A histidine on a short helix, flanked in sequence by a tryptophan and a glutamine, marks this site on a C-type lectin domain of mouse macrophage mannose receptor 1. The binder was a nanobody of 125 residues, numbered sequentially rather than by an antibody scheme. All structures and binding effects here are model predictions, and experiments might show otherwise.

Target sequence: LTGILYQINSKSALTWHQARASCKQQNADLLSVTEIHEQMYLTGLTSSLSSGLWIGLNSLSVRSGWQWAGGSPFRYLNWLPGSPSSEPGKSCVSLNPGKNAKWENLECVQKLGYICK

Starting nanobody: QVQLQESGGGLVQAGGSLRLSCAASGGTSLIERMGWFRQAPGKEREFVAASRWSSGRTYYADSVRGRFTISRDNAKNTVYLEMNSLKPEDTAVYYCAASSDDFDLYYREYAYAFWGQGTQVTVSS

Here is the predicted structure of the unmutated complex.
């Protein structure tokens, strides 16, 4: 974990797809969280923030269910209680610093900050 | 950064043809899909056509199917929209768009991160 660079873009307001494109322009992708120590680190790193941040978790492929945009295995879970919502169209996922950095699915058109890895 | 430049718009009589071009520059290796949208006065921007970068698979709005053709010149990083049998209702500003991903959202403008400035197409009756 100590060799991994995270970029937190808390002052931006981008849709999920715009945020992913921004990360990719920097030779990165939207954040994937693959295990608990990584999540604990990110919880600390974002603890001073209050607004949700886009991460790479999405359900945009009809055949895949939930997946990380960069292709990391989806095995570790950190959903906010009550998430993921089954409402149609909530296909993109934010990390929520004000809610202990737990994850919530939202409509991909919302404009949020984001985390690149 | 990916930059898109449209050209080829203009005035044409109903039944006529135009060819729009969109040249991509900058980090073009990021592009997974390119498409065309249009916005008529007083209307929301709507999907026209899209092409997947890797496979060349094409998609069209029902209103243009059979009349418009999207194509690509790999050597020039350029996508084209051949517009035939033009109607007054095709009058709009046409925008080129590009996406760095290839989800099944080819018809949604929010899925495209990069946009051109638009080119005007006017079809007179």
């Amino acid at each position: 974990l100590t060799g991994i660079l995270y970029q937190i873009n808390s002052k931006s307001a981008l849709t999920w797809h715009q945020a992913r494109a921004s990360c990719k322009q920097q030779n990165a992708d939207l954040l994937s969280v693959t295990e608990i120590h990584e999540q604990m680190y990110l919880t600390g790193l974002t603890s001073s923030l209050s607004s949700g941040l886009w991460i790479g978790l999405n359900s945009l492929s009809v055949r895949s269910g939930w997946q990380w945009a960069g292709g990391s295995p989806f095995r570790y879970l950190n959903w906010l209680p009550g998430s993921p919502s089954s409402e149609p169209g909530k296909s993109c996922v934010s990390l929520n610093p004000g809610k202990n950095a737990k994850w919530e699915n939202l409509e991909c058109v919302q404009k949020l900050g984001y985390i690149c890895k | 950064q990916v930059q898109l430049q449209e050209s080829g718009g203009g005035l044409v009589q109903a039944g006529g043809s135009l060819r729009l071009s969109c040249a991509a520059s900058g980090g073009t290796s990021l592009i997974e899909r390119m498409g065309w949208f249009r916005q008529a006065p007083g209307k929301e921007r709507e999907f026209v056509a899209a092409s997947r970068w890797s496979s060349g698979r094409t998609y069209y709005a029902d209103s243009v199917r059979g009349r418009f053709t999207i194509s690509r010149d790999n050597a020039k990083n350029t996508v084209y929209l051949e517009m035939n049998s033009l109607k007054p209702e095709d009058t709009a500003v046409y925008y080129c768009a590009a996406s760095s991903d290839d989800f099944d959202l080819y018809y949604r403008e929010y899925a495209y991160a990069f946009w051109g400035q638009g080119t005007q197409v006017t079809v007179s009756s």

At the start, the binder's CDR3 loop made most of the contacts. Its Phe103 lay against the target's Trp16 and Leu60, Tyr110 against His17 and Val109, Ala113 against Gln18, and Phe114 against Ala21 and Gln25. Ser100 formed a backbone hydrogen bond to the target's Lys24, while Leu30 in CDR1 leaned on Lys24 and Gln25. Each variant was built on the running best and compared with it.

## Variant 1: D101L

The predicted effect of D101L on binding was a large reduction. Asp101 in CDR3 had only grazed the target's His17 and Arg20, yet with leucine there the complex could not be modelled reliably. A carboxylate suits such basic and polar neighbours, so the loss of charge may have mattered.

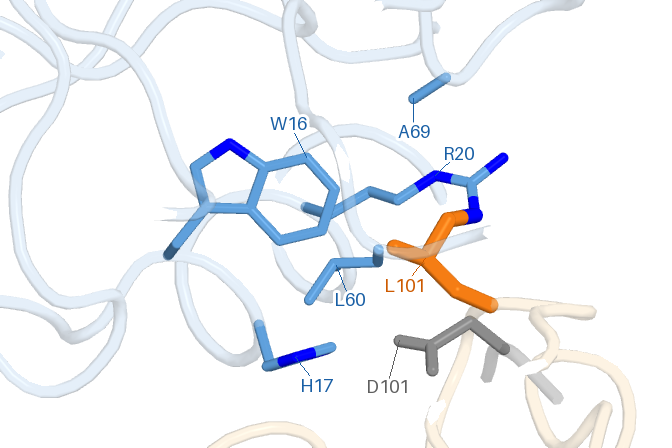
D101L near the target's His17 and Arg20, with the old side chain gray, the new one orange and target residues blue. Dashes in these pictures mark polar contacts in a single prediction; the text follows the consensus of the predictions, so the two can differ.

## Variant 2: F103Y+A111L

Next came F103Y+A111L, both in CDR3, which hurt predicted binding. Tyr103 kept the phenylalanine's contacts with the target's Trp16 and Leu60 and also reached His17. Leu111 pressed against His17, which alanine had merely brushed. The added contact did not explain the decline, and neither swap could be blamed from this pair alone.

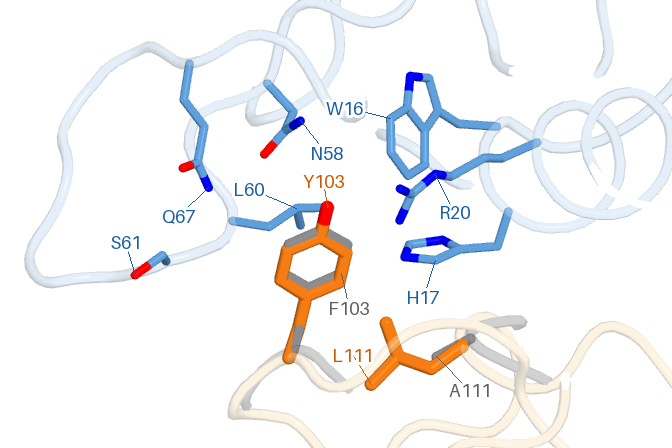
F103Y+A111L with the target's Trp16, His17, Asn58 and Leu60.

## Variant 3: D104S+Y110P

In the model, D104S+Y110P appeared to be neutral. Ser104 hydrogen-bonded to the target's His17, whereas aspartate had made no lasting contact. Pro110 still met Val109 but exchanged tyrosine's packing against His17 for a backbone hydrogen bond. Elsewhere, the binder's Phe103 reached Arg20, while Ser100 lost its bond to Lys24 and Phe114 left Gln25. Gains and losses across CDR3 may have cancelled.

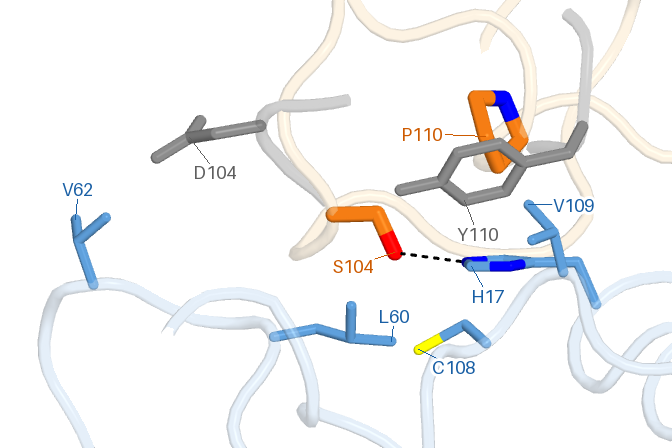
D104S+Y110P with the target's His17, Leu60 and Val109.

## Variant 4: A111L

Judged against the running best, A111L alone reduced predicted binding. Leucine again turned a glancing contact with the target's His17 into close packing, perhaps with a branched shape that fitted the flat imidazole poorly. This swap could therefore have accounted for the decline in variant 2.

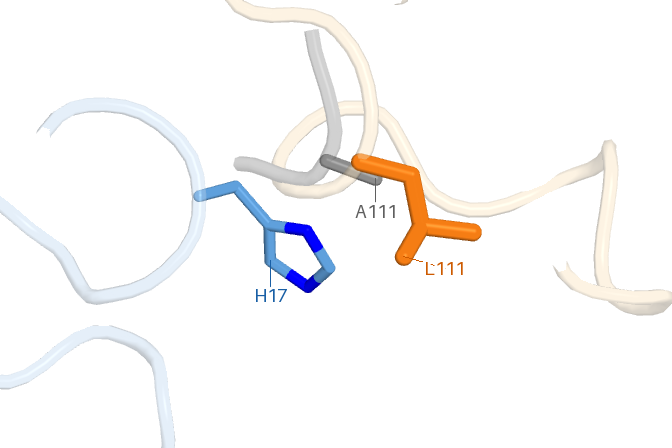
A111L beside the target's His17.

## Variant 5: Y110L

The next swap, Y110L, weakened modelled binding. Leucine touched the same target residues as tyrosine, His17 and Val109, so the contacts offered no clear explanation. Leucine could neither lay a ring against the histidine nor, apparently, supply the backbone bond seen in the proline variant.

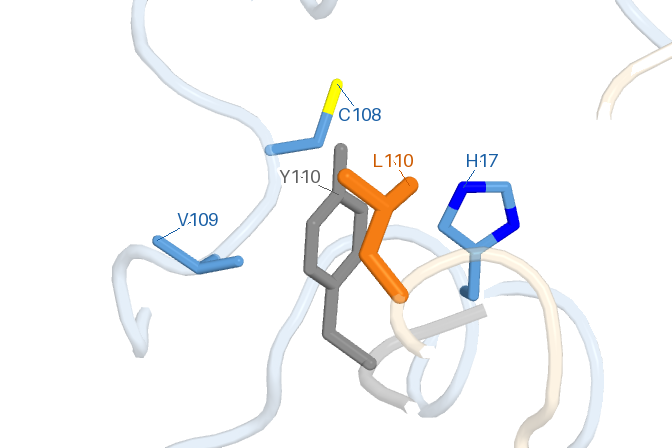
Y110L with the target's His17, Cys108 and Val109.

## Variant 6: F114T

According to the prediction, F114T compromised binding. Phe114 had covered the target's Ala21 and Gln25, one helical turn apart, but threonine made no stable contact. Alanine leaves a shallow nonpolar patch on a helix, and the shorter side chain was probably unable to reach it.

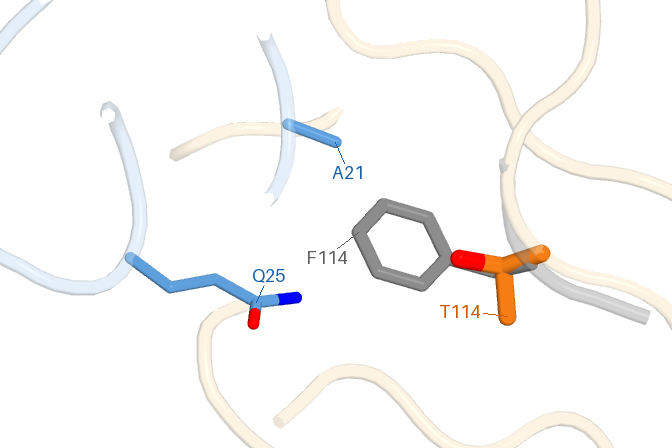
F114T opposite the target's Ala21 and Gln25.

## Variant 7: S100Q

The computed effect of S100Q was a large reduction in binding. Serine had made a backbone hydrogen bond to the target's Lys24, whereas the glutamine variant had no trustworthy placement on the target. A flexible amide may have been hard to accommodate beside the helix, but no contacts were available to show it.

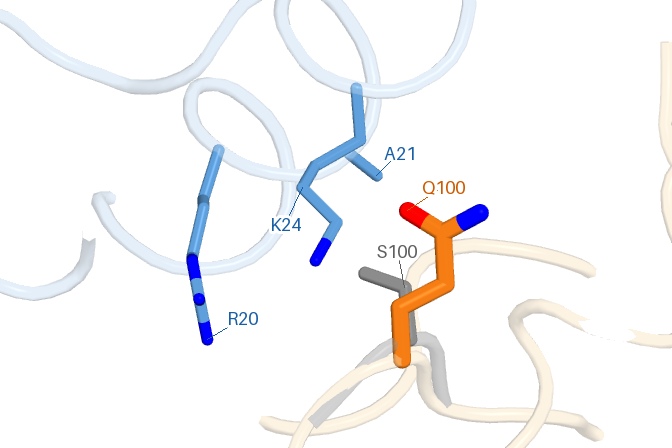
S100Q with the target's Arg20, Ala21 and Lys24.

## Variant 8: D101E+A113T

The pair D101E+A113T badly hurt predicted binding. Asp101 had sat at the edge of the target's His17 and Arg20, and Ala113 against Gln18; afterwards, the binding geometry was uncertain. Glutamate kept the charge but lengthened the side chain, while threonine added a branch at an existing contact. Either could have been responsible.

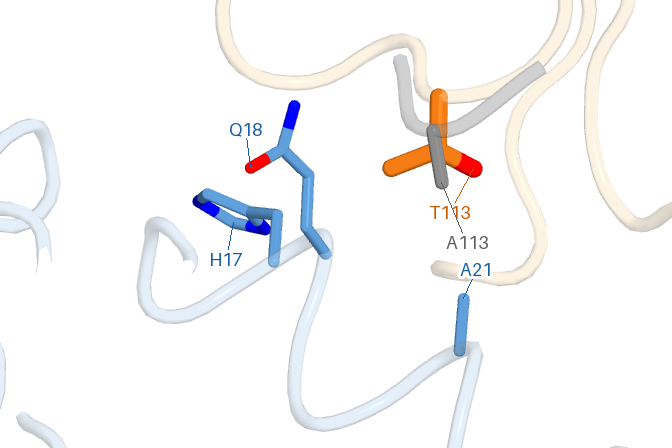
A113T with the target's His17, Gln18 and Ala21.

## Variant 9: S100Y

In the calculation, S100Y appeared to leave binding about the same. The backbone bond to the target's Lys24 disappeared, but tyrosine lay across Ala21 and Gln25 and hydrogen-bonded to the latter. The binder's Asp101 also settled against His17, and Asp104 touched the target's Val62 and bonded to its backbone. These gains seemingly offset the loss, so size alone could not explain glutamine's result.

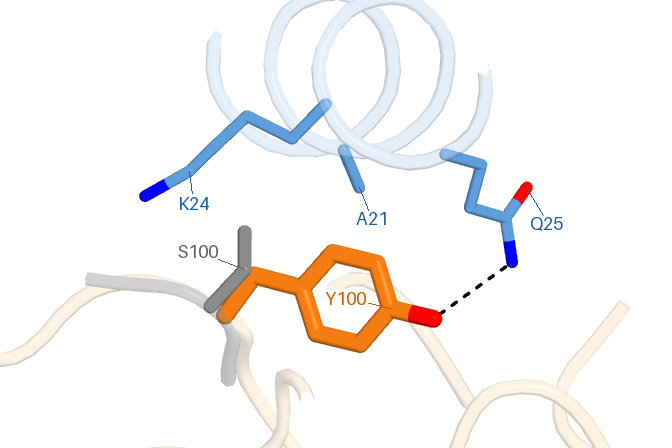
S100Y with the target's Ala21, Lys24 and Gln25.

## Variant 10: L30I+F103Y

The predicted effect of L30I+F103Y was a large improvement, and this variant became the running best. Ile30 retained leucine's contacts with the target's Lys24 and Gln25. Tyr103 stayed against Trp16 and Leu60 and added a hydrogen bond to Asn58, while the binder's Ser100 gained contact with Ala21.

A tyrosine hydroxyl can serve a polar neighbour while the ring keeps its hydrophobic seat. However, that bond had not appeared in variant 2, and neither swap was tried alone, so the credit belonged to the pair.

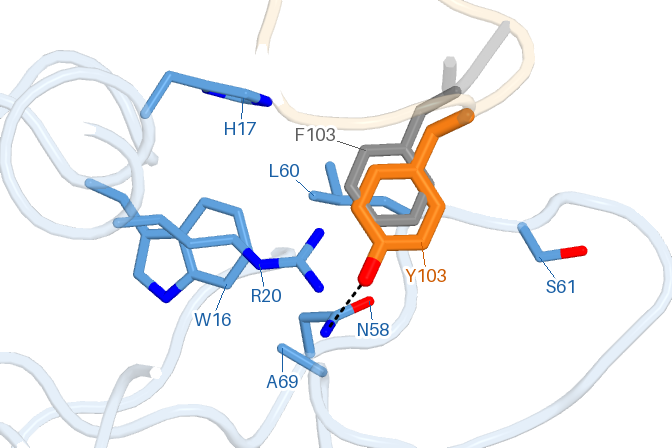
F103Y with the target's Trp16, Asn58 and Leu60.

## Variant 11: Y110N+F114Y

Then came Y110N+F114Y, which lowered expected binding. Asn110 kept the target's Val109 but lost His17, against which the binder's Ala111 now rested. Tyr114 remained over Ala21 and exchanged packing against Gln25 for a hydrogen bond. Losing contact between position 110 and the histidine was a plausible cost, though the swaps were not separated.

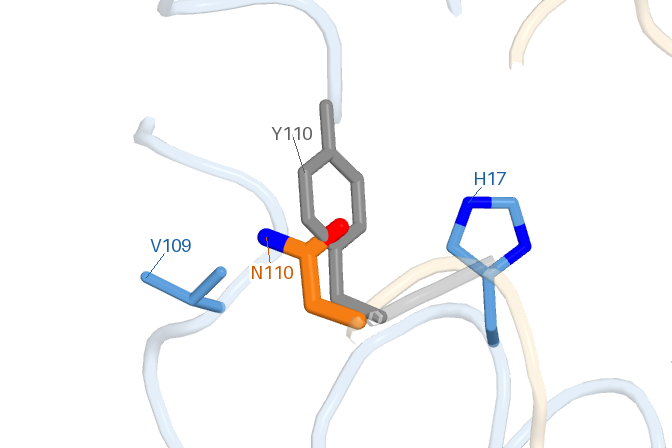
Y110N with the target's His17 and Val109.

## Variant 12: A111F

In the model, A111F appeared to boost binding, and it was carried forward. Phenylalanine lay against the target's His17, which alanine had scarcely reached. The binder's Asp101 also closed on His17 and formed a salt bridge with Arg20, and framework residue Val2 gained a backbone hydrogen bond to Gln25. A flat ring may have suited the imidazole better than leucine did, although leucine had been tried in an earlier background.

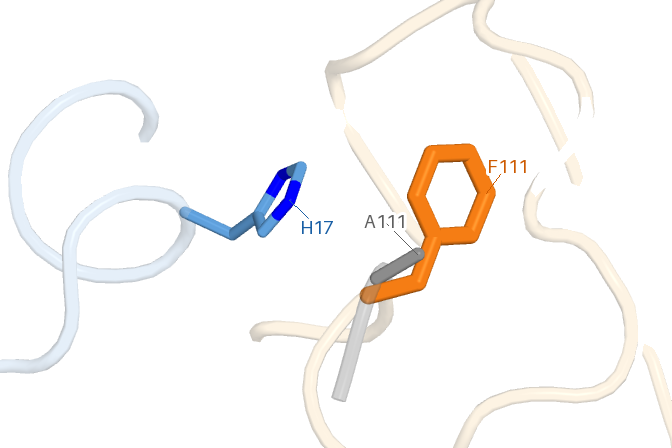
A111F beside the target's His17.

## Variant 13: I30R

Against the running best, the computed effect of I30R was a large reduction. Isoleucine had rested on the target's Lys24 and Gln25, but arginine only skimmed Lys24. The binder also lost the Val2 bond to Gln25, the Ser100 contact with Ala21 and the Tyr103 bond to Asn58. Placing a positive charge beside lysine, in place of nonpolar packing, probably unsettled the wider interface.

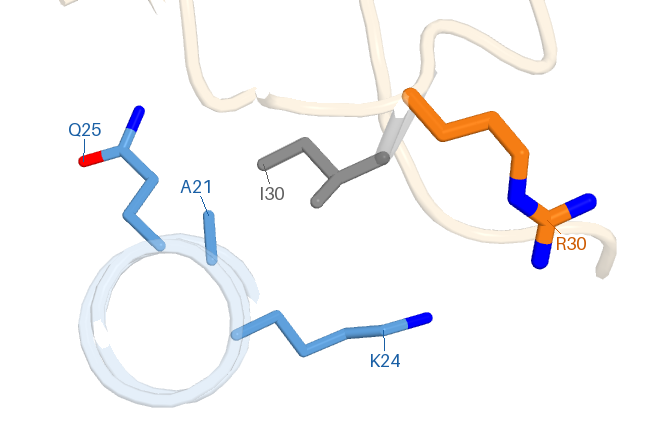
I30R with the target's Ala21, Lys24 and Gln25.

## Variant 14: S100A

The next swap, S100A, helped predicted binding and joined the running best. Alanine preserved both the contact with the target's Ala21 and the backbone bond to Lys24. The unchanged contacts did not explain the gain, though removing a hydroxyl beside a methyl group may have lowered the cost of shedding water.

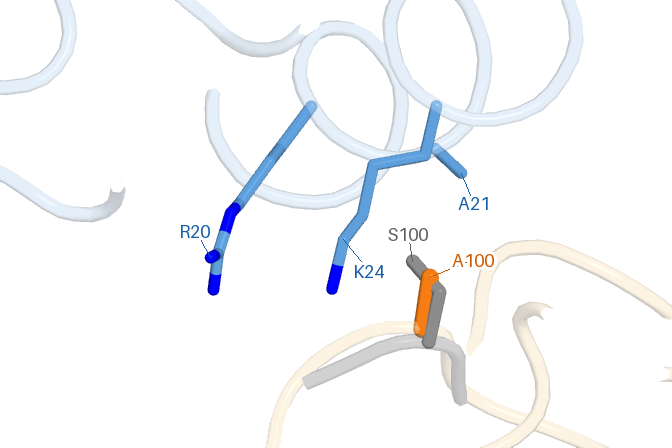
S100A with the target's Arg20, Ala21 and Lys24.

## Variant 15: R33Y

According to the prediction, R33Y was neutral, and it was not kept. Neither arginine nor tyrosine at this CDR1 position made lasting contact with the target, which probably explained the indifference.

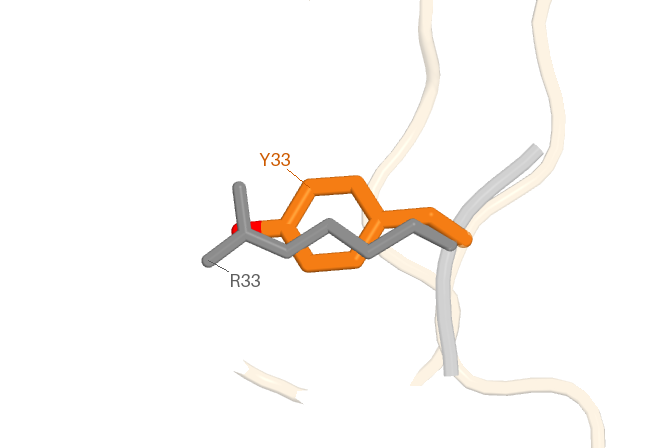
R33Y, with no target residue close enough to be drawn.

## The resulting design

The best design overall was variant 14, carrying L30I+S100A+F103Y+A111F. It was predicted to bind far better than the starting nanobody, with a confidently modelled interface.

Final nanobody: QVQLQESGGGLVQAGGSLRLSCAASGGTSIIERMGWFRQAPGKEREFVAASRWSSGRTYYADSVRGRFTISRDNAKNTVYLEMNSLKPEDTAVYYCAASADDYDLYYREYFYAFWGQGTQVTVSS

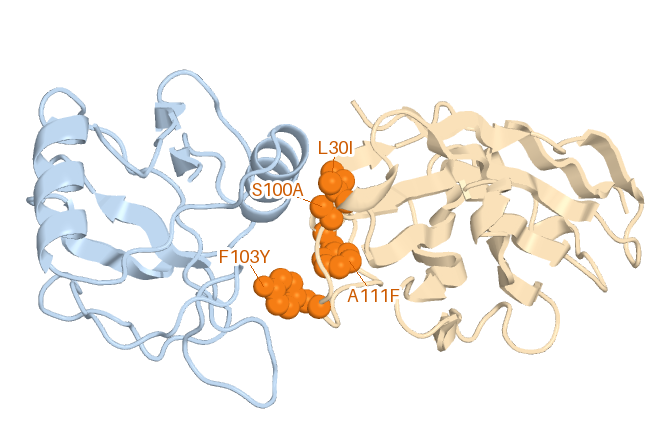
The whole final complex, with the target pale blue, the binder pale orange and side chains that differ from the start as orange spheres.

The predictions favored surrounding the target's His17 with aromatic rings at binder positions 110 and 111, and with Asp101, which finally hydrogen-bonded to the histidine and paired with Arg20. They favored Tyr103 against Trp16, Leu60 and Asn58, together with nonpolar Ile30 against Lys24 and Gln25. Along the helix, they favored alanine at 100 and a ring at 114, both meeting Ala21, while alanine at 113 sufficed against Gln18.

The predictions argued against leucine at 101, 110 or 111, glutamine at 100, threonine at 114 and arginine at 30, as well as the pairs D101E+A113T and Y110N+F114Y. Across this site, they favored side chains matched in shape and charge over added contact alone.